Variants of a nanobody modelled against aldehyde-activating protein

Target, aldehyde-activating protein: MIRAIHFTDLAEMREKRLAGSIYAGKPDDDGEIAFWYCCPCGCGLIAPLNAGRNFKPSGAGASWNWNGSQTEASLIPSVNHVGHWHGWLTDGYWKAV

Starting binder, a nanobody (VHH) numbered sequentially along its chain: QLQLVESGGGLVQPGGSLRLSCEASGFTFSGEVMGWYRQAPGKQRELVAYIFLFGFRKYADSVKGRFTISRDNAKNTVYLQMNSLRPEDTAIYYCAKSYFLGDELVYDYWGKGTPVTVSS

Predicted starting complex, target first:
């Protein structure tokens, strides 16, 4: 398990590149956010996931239901960085499948 | 060397459809933010849509629900499916390699463009 350290500043998260760190963006007009994560495998990848607070955004592309907590963040479904990390973010921890 | 080659533009009637393609070379395609921009005569170039990792994508409000961006990493190609075309979509469409500066998307490099004309 890897603790998801949350940031409140995306530029700092990009600079630090801590494995498993997260940043939840501000909602757009549809209530959707960019949920940024740093791959828990340690490769340094930082990428956004399309998420909604307590809903799974509809439409084309993968999307995630975020429980709305930054300190005990959960995402459904799993996150799969193919060849690097596949697992769950649950109550602030990354858990490998 | 970095190269972006757009294709698929043309003349189409209102309500019609076009699919634009952009083939990329000279950089690692799968890790980049790729986007489509357009410029109508006498106007500034504007973002139409972009796509990043994990299917993350965003659209300009004026095209939401009508346009779909996608990519095929195996072919190093980005697509823009344009449906329900309107005369105000008339522009030169540019494929671009982009990056984030803070929360802002900034284009880094773009191709020569492919013209799209929507008229009766």
């Amino acid at each position: 398990m890897i603790r998801a350290i949350h940031f409140t500043d995306l530029a700092e998260m990009r600079e630090k590149r801590l494995a498993g760190s997260i940043y939840a963006g501000k909602p757009d007009d549809d209530g959707e956010i960019a949920f940024w994560y740093c791959c828990p495998c340690g490769c340094g990848l930082i990428a956004p996931l399309n998420a909604g607070r307590n809903f799974k955004p509809s439409g084309a592309g993968a999307s995630w239901n975020w429980n709305g907590s930054q300190t005990e963040a959960s995402l459904i479904p799993s996150v799969n960085h193919v060849g690097h990390w596949h697992g769950w973010l649950t109550d602030g921890y990354w858990k490998a499948v | 060397q970095l190269q972006l080659v757009e294709s698929g533009g043309g003349l189409v009637q209102p309500g019609g459809s076009l699919r634009l393609s952009c083939e990329a070379s000279g950089f690692t395609f799968s890790g980049e933010v790729m986007g489509w921009y357009r410029q109508a005569p006498g106007k500034q170039r504007e973002l139409v849509a972009y796509i990043f990792l994990f299917g993350f994508r965003k659209y300009a409000d004026s095209v939401k629900g009508r346009f779909t961006i996608s990519r095929d990493n195996a072919k190093n190609t980005v697509y823009l499916q344009m449906n329900s075309l309107r005369p105000e979509d008339t522009a030169i469409y540019y494929c671009a390699k982009s990056y984030f500066l803070g929360d802002e998307l900034v284009y880094d490099y773009w191709g020569k463009g492919t013209p799209v004309t929507v008229s009766s």

All structures, and every gain or loss of binding described here, were computed rather than measured.

Mutant 1 introduced F52->V and L53->W into CDR2 of the starting binder, the initial parent, and predicted affinity decreased sharply. Binder F52 had rested against target W36 and P48, and binder L53 against target L45 and A47. The mutant could not be placed reliably on the target. Valine may have been too short to fill the space of the ring, or tryptophan too bulky for the leucine site. Neither edit was kept.

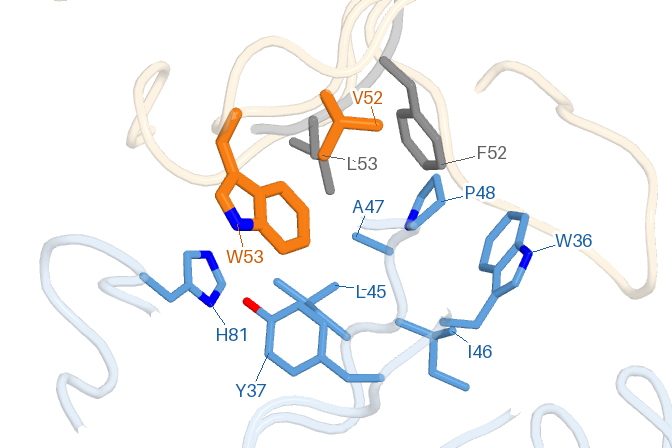
Binder edits L53->W and F52->V are shown with target W36, L45, A47 and P48, with old side chains in gray, new ones in orange and target residues in blue. In every panel, a dashed line is a polar contact in that particular model; some don't hold up in repeat predictions, and the text doesn't count them.

Mutant 2 combined F52->E, F56->Y and K58->E, and its modelled hold on the target was far looser than the parent's. Binder F56 had lain across target A34, P48, L49 and N50, while binder K58 formed a salt bridge with target D28. No dependable complex emerged. Plausibly, one glutamate brought a charge onto the nonpolar surface of target W36 and P48, and the other turned an attraction into a repulsion. The effect of the tyrosine hydroxyl could not be separated, and the parent was retained.

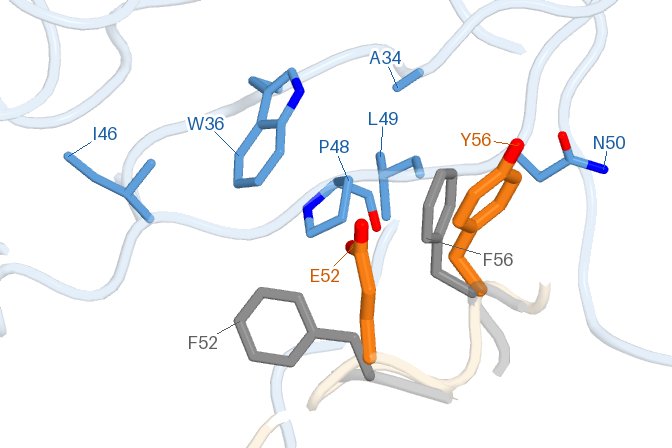
Binder edits F52->E and F56->Y are overlaid on the parent's pose, beside target A34, W36, P48, L49 and N50.

Mutant 3, the F54->L and G55->L variant, showed much poorer predicted binding than the parent and was discarded. Binder F54 had sat among target Y37, L45, A47, L49 and H81, a largely hydrophobic group suited to an aromatic ring, and binder G55 had only grazed target G61. The mutant's position was uncertain. Leucine may have filled the phenylalanine site incompletely, or the loop may have needed the backbone freedom of glycine.

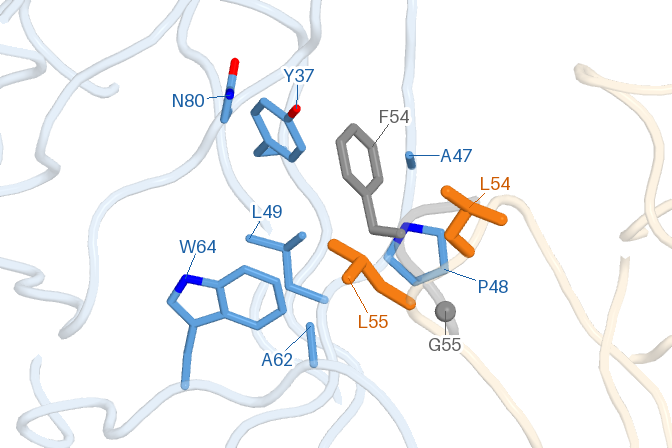
Binder edits F54->L and G55->L are superimposed on the parent's pose, with target Y37, A47, P48, L49 and W64.

In mutant 4, following F52->Y and D103->E, predicted affinity increased relative to the parent. Binder Y52 kept the contact with target P48 but lost that with W36. In CDR3, binder D103 had scarcely reached target L10, whereas E103 lay against target L10 and Y23 and formed a hydrogen bond with Y23. The extra methylene of glutamate probably supplied the reach, although the gain could not be assigned to either edit alone. This mutant became the parent.

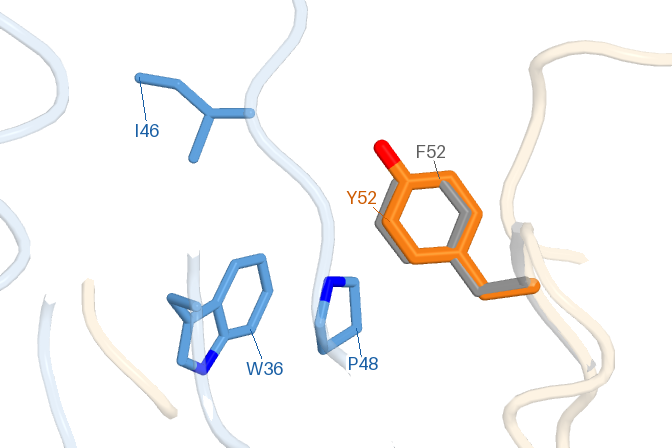
Binder edit F52->Y is shown with target W36, I46 and P48.

Mutant 5 carried L53->I and F56->L, which made the computed hold on the target much looser than the parent's. It had no reliable binding mode and was not kept. Both edits preserved hydrophobicity, so shape seemed to matter as well. Isoleucine branches closer to the backbone than leucine and may have fitted target L45 and A47 less well, while leucine lacks the flat face that binder F56 had presented to target A34, P48, L49 and N50.

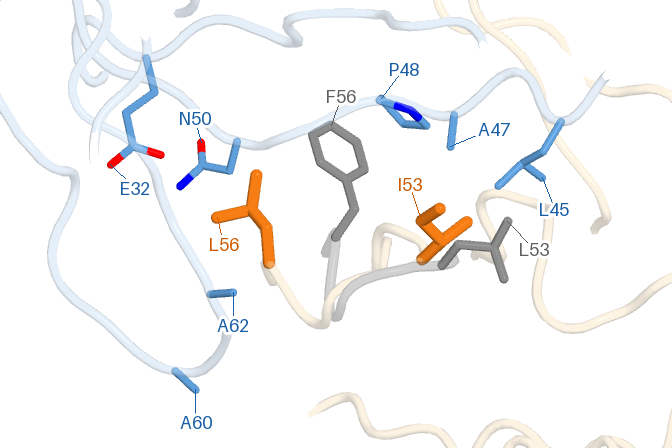
Binder edits F56->L and L53->I appear with target L45, A47, P48 and N50.

Mutant 6, with Y52->W, L53->N and F56->L, was predicted to bind far more poorly than the parent. The replaced binder residues had together covered much of the target strand around A47 and P48, and no credible placement was found without them. A larger ring at 52, a polar amide at 53 and a smaller side chain at 56 could each have disturbed that fit. The parent was unchanged.

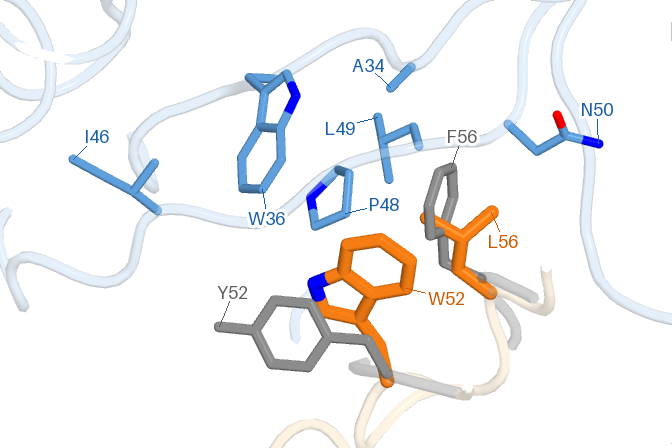
Binder edits F56->L and Y52->W are laid onto the parent's pose, near target A34, W36, P48 and N50.

After G55->Q and F100->E in mutant 7, expected affinity fell steeply from that of the parent. Binder F100, in CDR3, had leaned on target W36, and a carboxylate would be a poor substitute for a phenyl ring against that indole. Glutamine also added bulk where binder G55 had passed close to target G61. The modelled complex was too uncertain to distinguish these possibilities, and both edits were dropped.

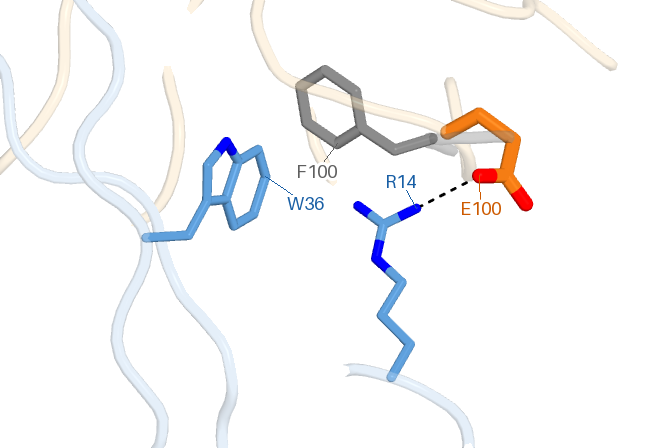
Binder edit F100->E is shown with target R14 and W36.

The edits in mutant 8 were Y52->F, F54->I and G102->L, and the predicted effect was a far looser hold, with no settled pose. Phenylalanine at 52 had been compatible with a defined complex in the starting binder, which cast suspicion on the other edits. Isoleucine removed the ring lying between target Y37 and H81, and leucine may have distorted the turn where the backbone of binder G102 had hydrogen-bonded to target R14. The parent was kept.

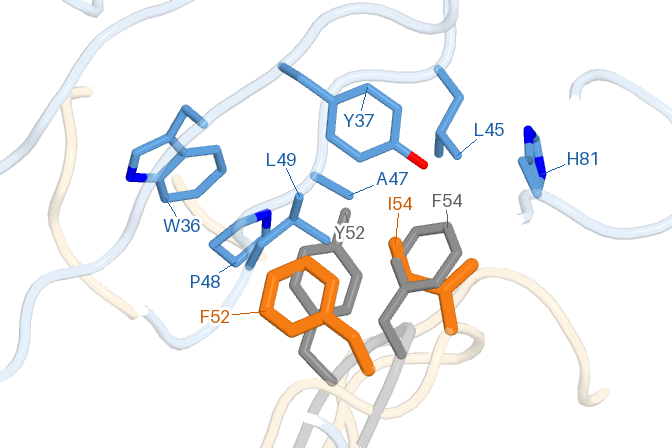
Binder edits F54->I and Y52->F are drawn with target W36, Y37, P48, L49 and H81.

Mutant 9, the V33->I, Y52->F and E103->D variant, showed poorer computed binding than the parent and was set aside. Binder F52 regained its contact with target W36, but binder D103 lost the packing and hydrogen bond with target Y23 and only brushed L10. Binder residue 33, in CDR1, made no persistent target contact as either valine or isoleucine. The result agreed with mutant 4, whose edits were both reversed here, but again did not separate them.

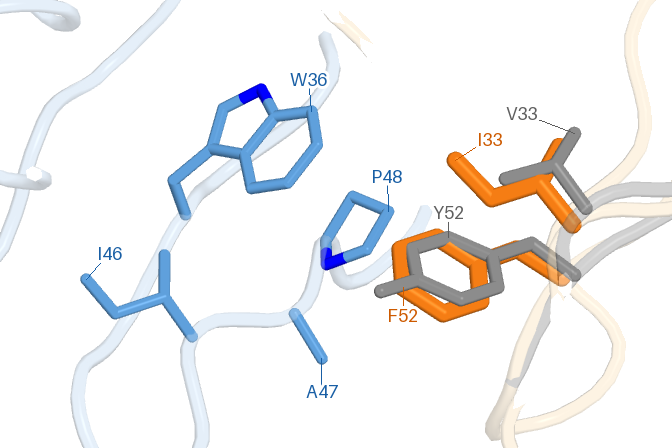
Binder edits Y52->F and V33->I are shown with target W36, I46, A47 and P48.

With F100->Y, G102->A and E103->D in mutant 10, predicted affinity decreased greatly relative to the parent, which stayed in place. This stretch of CDR3 had engaged target W36, R14, L10 and Y23, and the mutant could not be positioned with confidence. Aspartate at 103 had allowed a defined complex before, so the added hydroxyl at 100, the added methyl at 102 or both probably contributed.

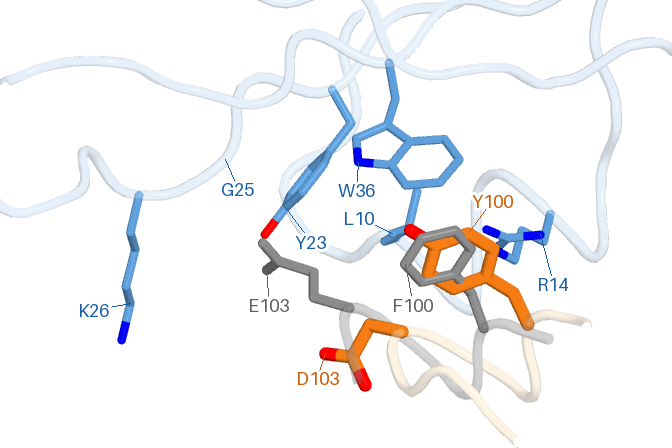
Binder edits E103->D and F100->Y appear with target L10, R14, Y23 and W36.

Mutant 11 brought together G55->S, F56->W and G102->A, and its modelled grip was much looser than the parent's. No trustworthy pose was obtained. Serine and alanine are small, but both disfavor backbone angles open to glycine, and they may have reshaped the binder loops near target G61 and R14. The larger ring over target P48 was another possible cause. None of the edits was carried forward.

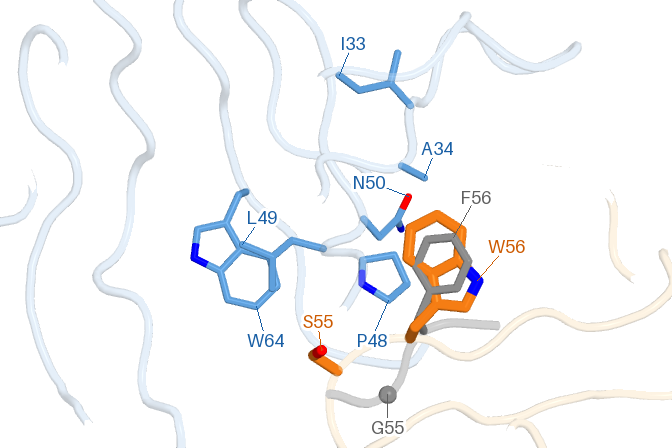
Binder edits F56->W and G55->S are shown with target A34, P48, L49, N50 and W64.

Mutant 12, bearing F54->M and K58->N, showed far poorer predicted binding than the parent and was rejected. Its placement on the target was unresolved. Binder K58 made only marginal contact with target D28 in this parent, so the loss of binder F54 seemed the likelier cause. Methionine is hydrophobic but flexible, and may not have replaced a rigid ring among target Y37, A47, L49 and H81.

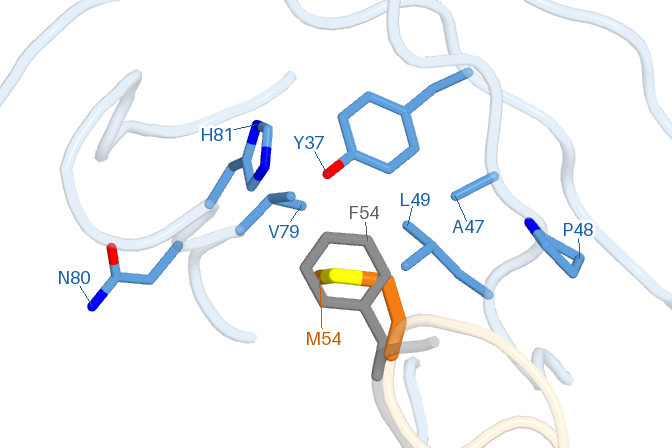
Binder edit F54->M is drawn with target Y37, A47, L49 and H81.

Following F56->W, K58->R and F100->W in mutant 13, computed affinity decreased against the parent. Binder W56 kept the contacts with target A34, P48, L49 and N50. Binder R58 exchanged a marginal approach to target D28 for a hydrogen bond with target N50, and binder W100 touched target R14 as well as W36. These contacts did not explain the decline, though they showed that the modelled interface could accommodate larger rings at 56 and 100. The parent was retained.

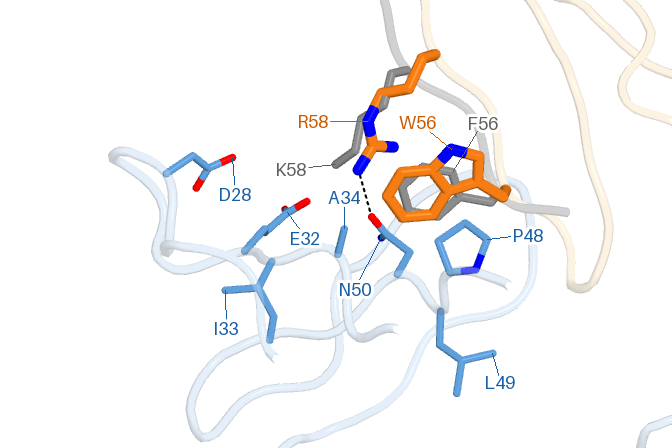
Binder edits F56->W and K58->R are shown with target D28, A34, P48, L49 and N50.

Mutant 14 contained L101->Q and G102->V, and its expected hold was far looser than the parent's, with no convincing complex. Binder L101 had made no lasting target contact, whereas the backbone of binder G102 had bonded to target R14. A branched valine may have prevented that backbone geometry, in line with the other mutants that replaced this glycine. Both edits were discarded.

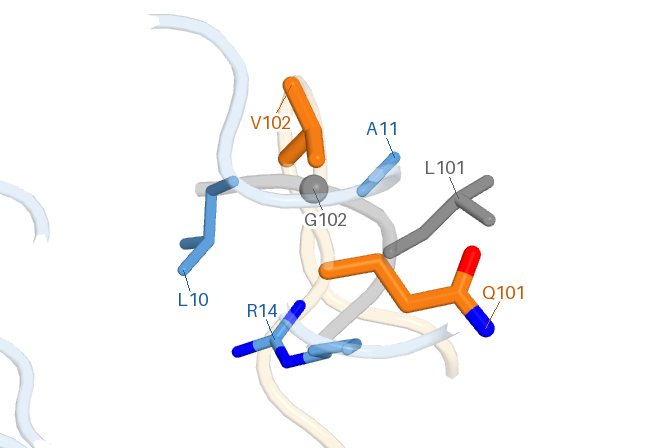
Binder edits G102->V and L101->Q are overlaid on the parent's pose, beside target L10, A11 and R14.

Mutant 15, the L53->Y and F56->P variant, was predicted to bind much more poorly than the parent and was not pursued. It adopted no well-defined pose. Proline removed the ring that had covered target P48 and its neighbors, and would also have constrained the CDR2 backbone. Tyrosine may have been too large for the place of binder L53 against target L45 and A47.

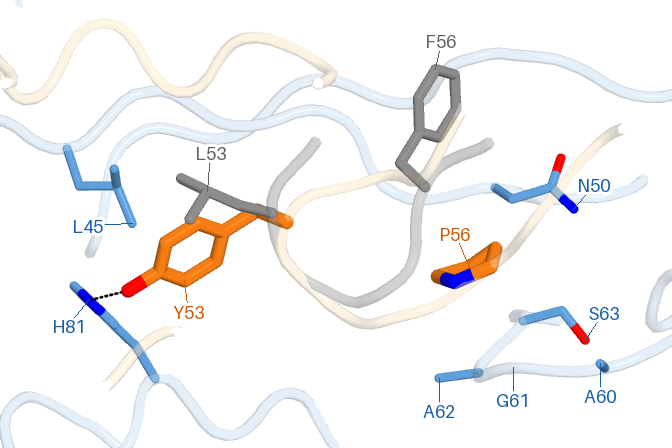
Binder edits F56->P and L53->Y appear with target L45, N50, A60, G61 and H81.

In mutant 16, after L101->R and Y107->P, predicted affinity rose above that of the parent. Neither CDR3 position made a stable target contact before or after editing, so direct contacts did not account for the gain. An indirect effect was conceivable, such as proline stiffening the loop or arginine suiting an exposed site better than leucine. The mutant became the parent, with Y52 and E103 still in place.

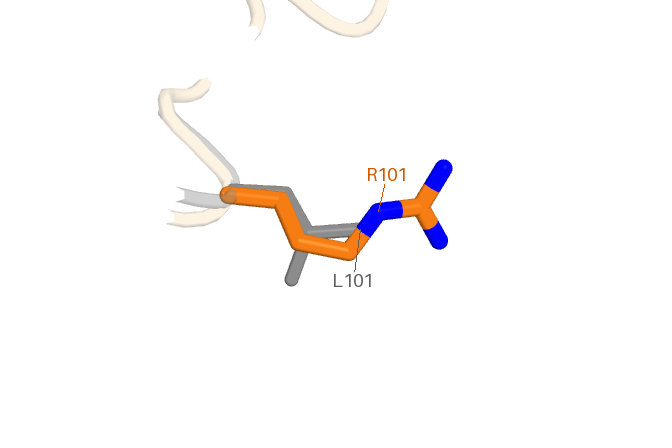
Binder edit L101->R is shown, with no target residue near enough to be drawn.

Mutant 17 paired G55->T with F56->L, and the modelled hold became far looser than the parent's. Binder T55 lay against target L49 and hydrogen-bonded to the backbone of target P48, while its own backbone bonded to that of target N50. Binder L56 kept target A34, P48 and N50 but lost L49. Elsewhere, binder E103 gained a hydrogen bond to the backbone of target K26, binder D61 came near the like charge of target D30, and binder F54 lost its packing against target Y37, L45 and A47. The added hydrogen bonds apparently did not offset the lost hydrophobic packing and the repulsion, and neither edit was kept.

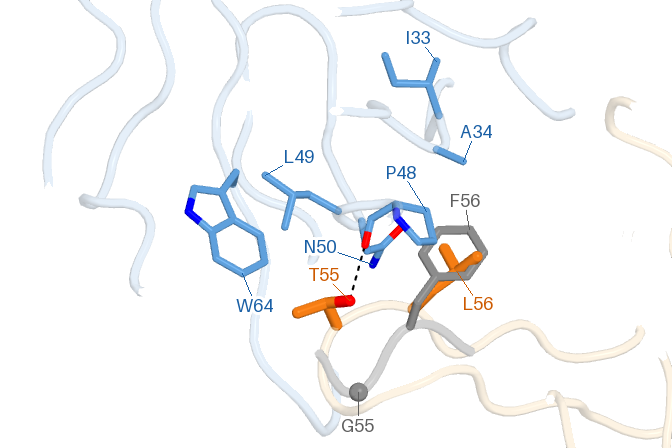
Binder edits F56->L and G55->T are drawn with target A34, P48, L49 and N50.

Mutant 18, with K58->R, S98->G and E104->D, showed better predicted binding than the parent and replaced it. Binder K58 had formed a salt bridge with target D28 in that parent, whereas R58 hydrogen-bonded to target N50, perhaps helped by the longer reach of its guanidinium group. Binder residues 98 and 104 had no consistent target contact in either form. Arginine could not be credited alone, since the CDR3 edits may have acted indirectly and the same bond had appeared in the lower-ranked mutant 13.

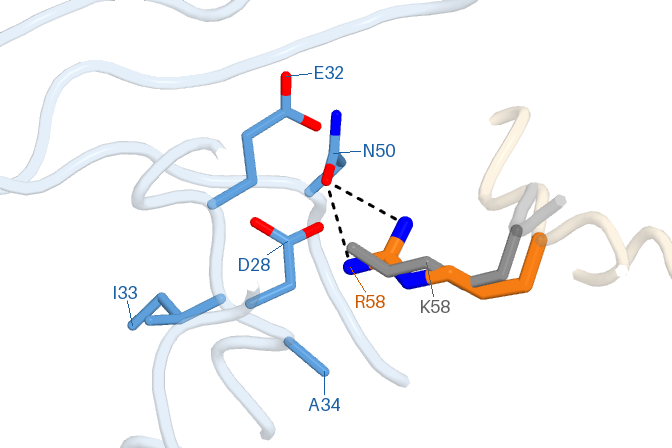
Binder edit K58->R is shown with target D28, E32, I33, A34 and N50.

Mutant 18 ranked best overall and far above the starting binder, and its interface was predicted with moderate confidence. It carried F52->Y, K58->R, S98->G, L101->R, D103->E, E104->D and Y107->P.

Final binder: QLQLVESGGGLVQPGGSLRLSCEASGFTFSGEVMGWYRQAPGKQRELVAYIYLFGFRRYADSVKGRFTISRDNAKNTVYLQMNSLRPEDTAIYYCAKGYFRGEDLVPDYWGKGTPVTVSS

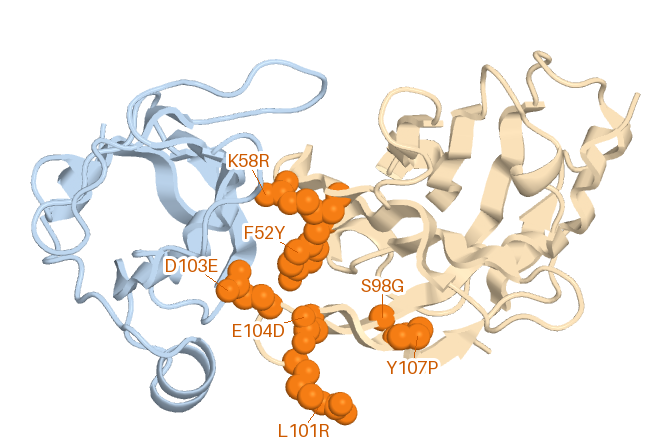
The whole final complex is shown with the target in pale blue, the binder in pale orange and the side chains that differ from the start as orange spheres.

Taken together, the predictions favored a hydrophobic CDR2 closely fitted to target residues L45 to N50. This meant phenylalanine at binder 54 among target Y37, L45, A47, L49 and H81, leucine at binder 53 against target L45 and A47, and phenylalanine at binder 56 across target A34, P48, L49 and N50. Binder 52 suited tyrosine or phenylalanine, and the tyrosine of the best design met target A47 and P48. Beside this core, binder R57 rested on target A60 and binder R58 hydrogen-bonded to target N50. In CDR3, the predictions favored phenylalanine at binder 100 against target W36, glycine at binder 102 for the backbone bond to target R14, and glutamate at binder 103 to reach target Y23.

The predictions disfavored mutants that replaced binder G55 or G102, substituted L53, or put non-aromatic residues at binder 52, 54, 56 or 100, even when the edit looked conservative. Every mutant carried several edits, so these preferences were inferred from combinations. The room for change lay mainly at the polar edge of the interface and at CDR3 positions without direct target contact, with the aromatic core and both glycines left in place.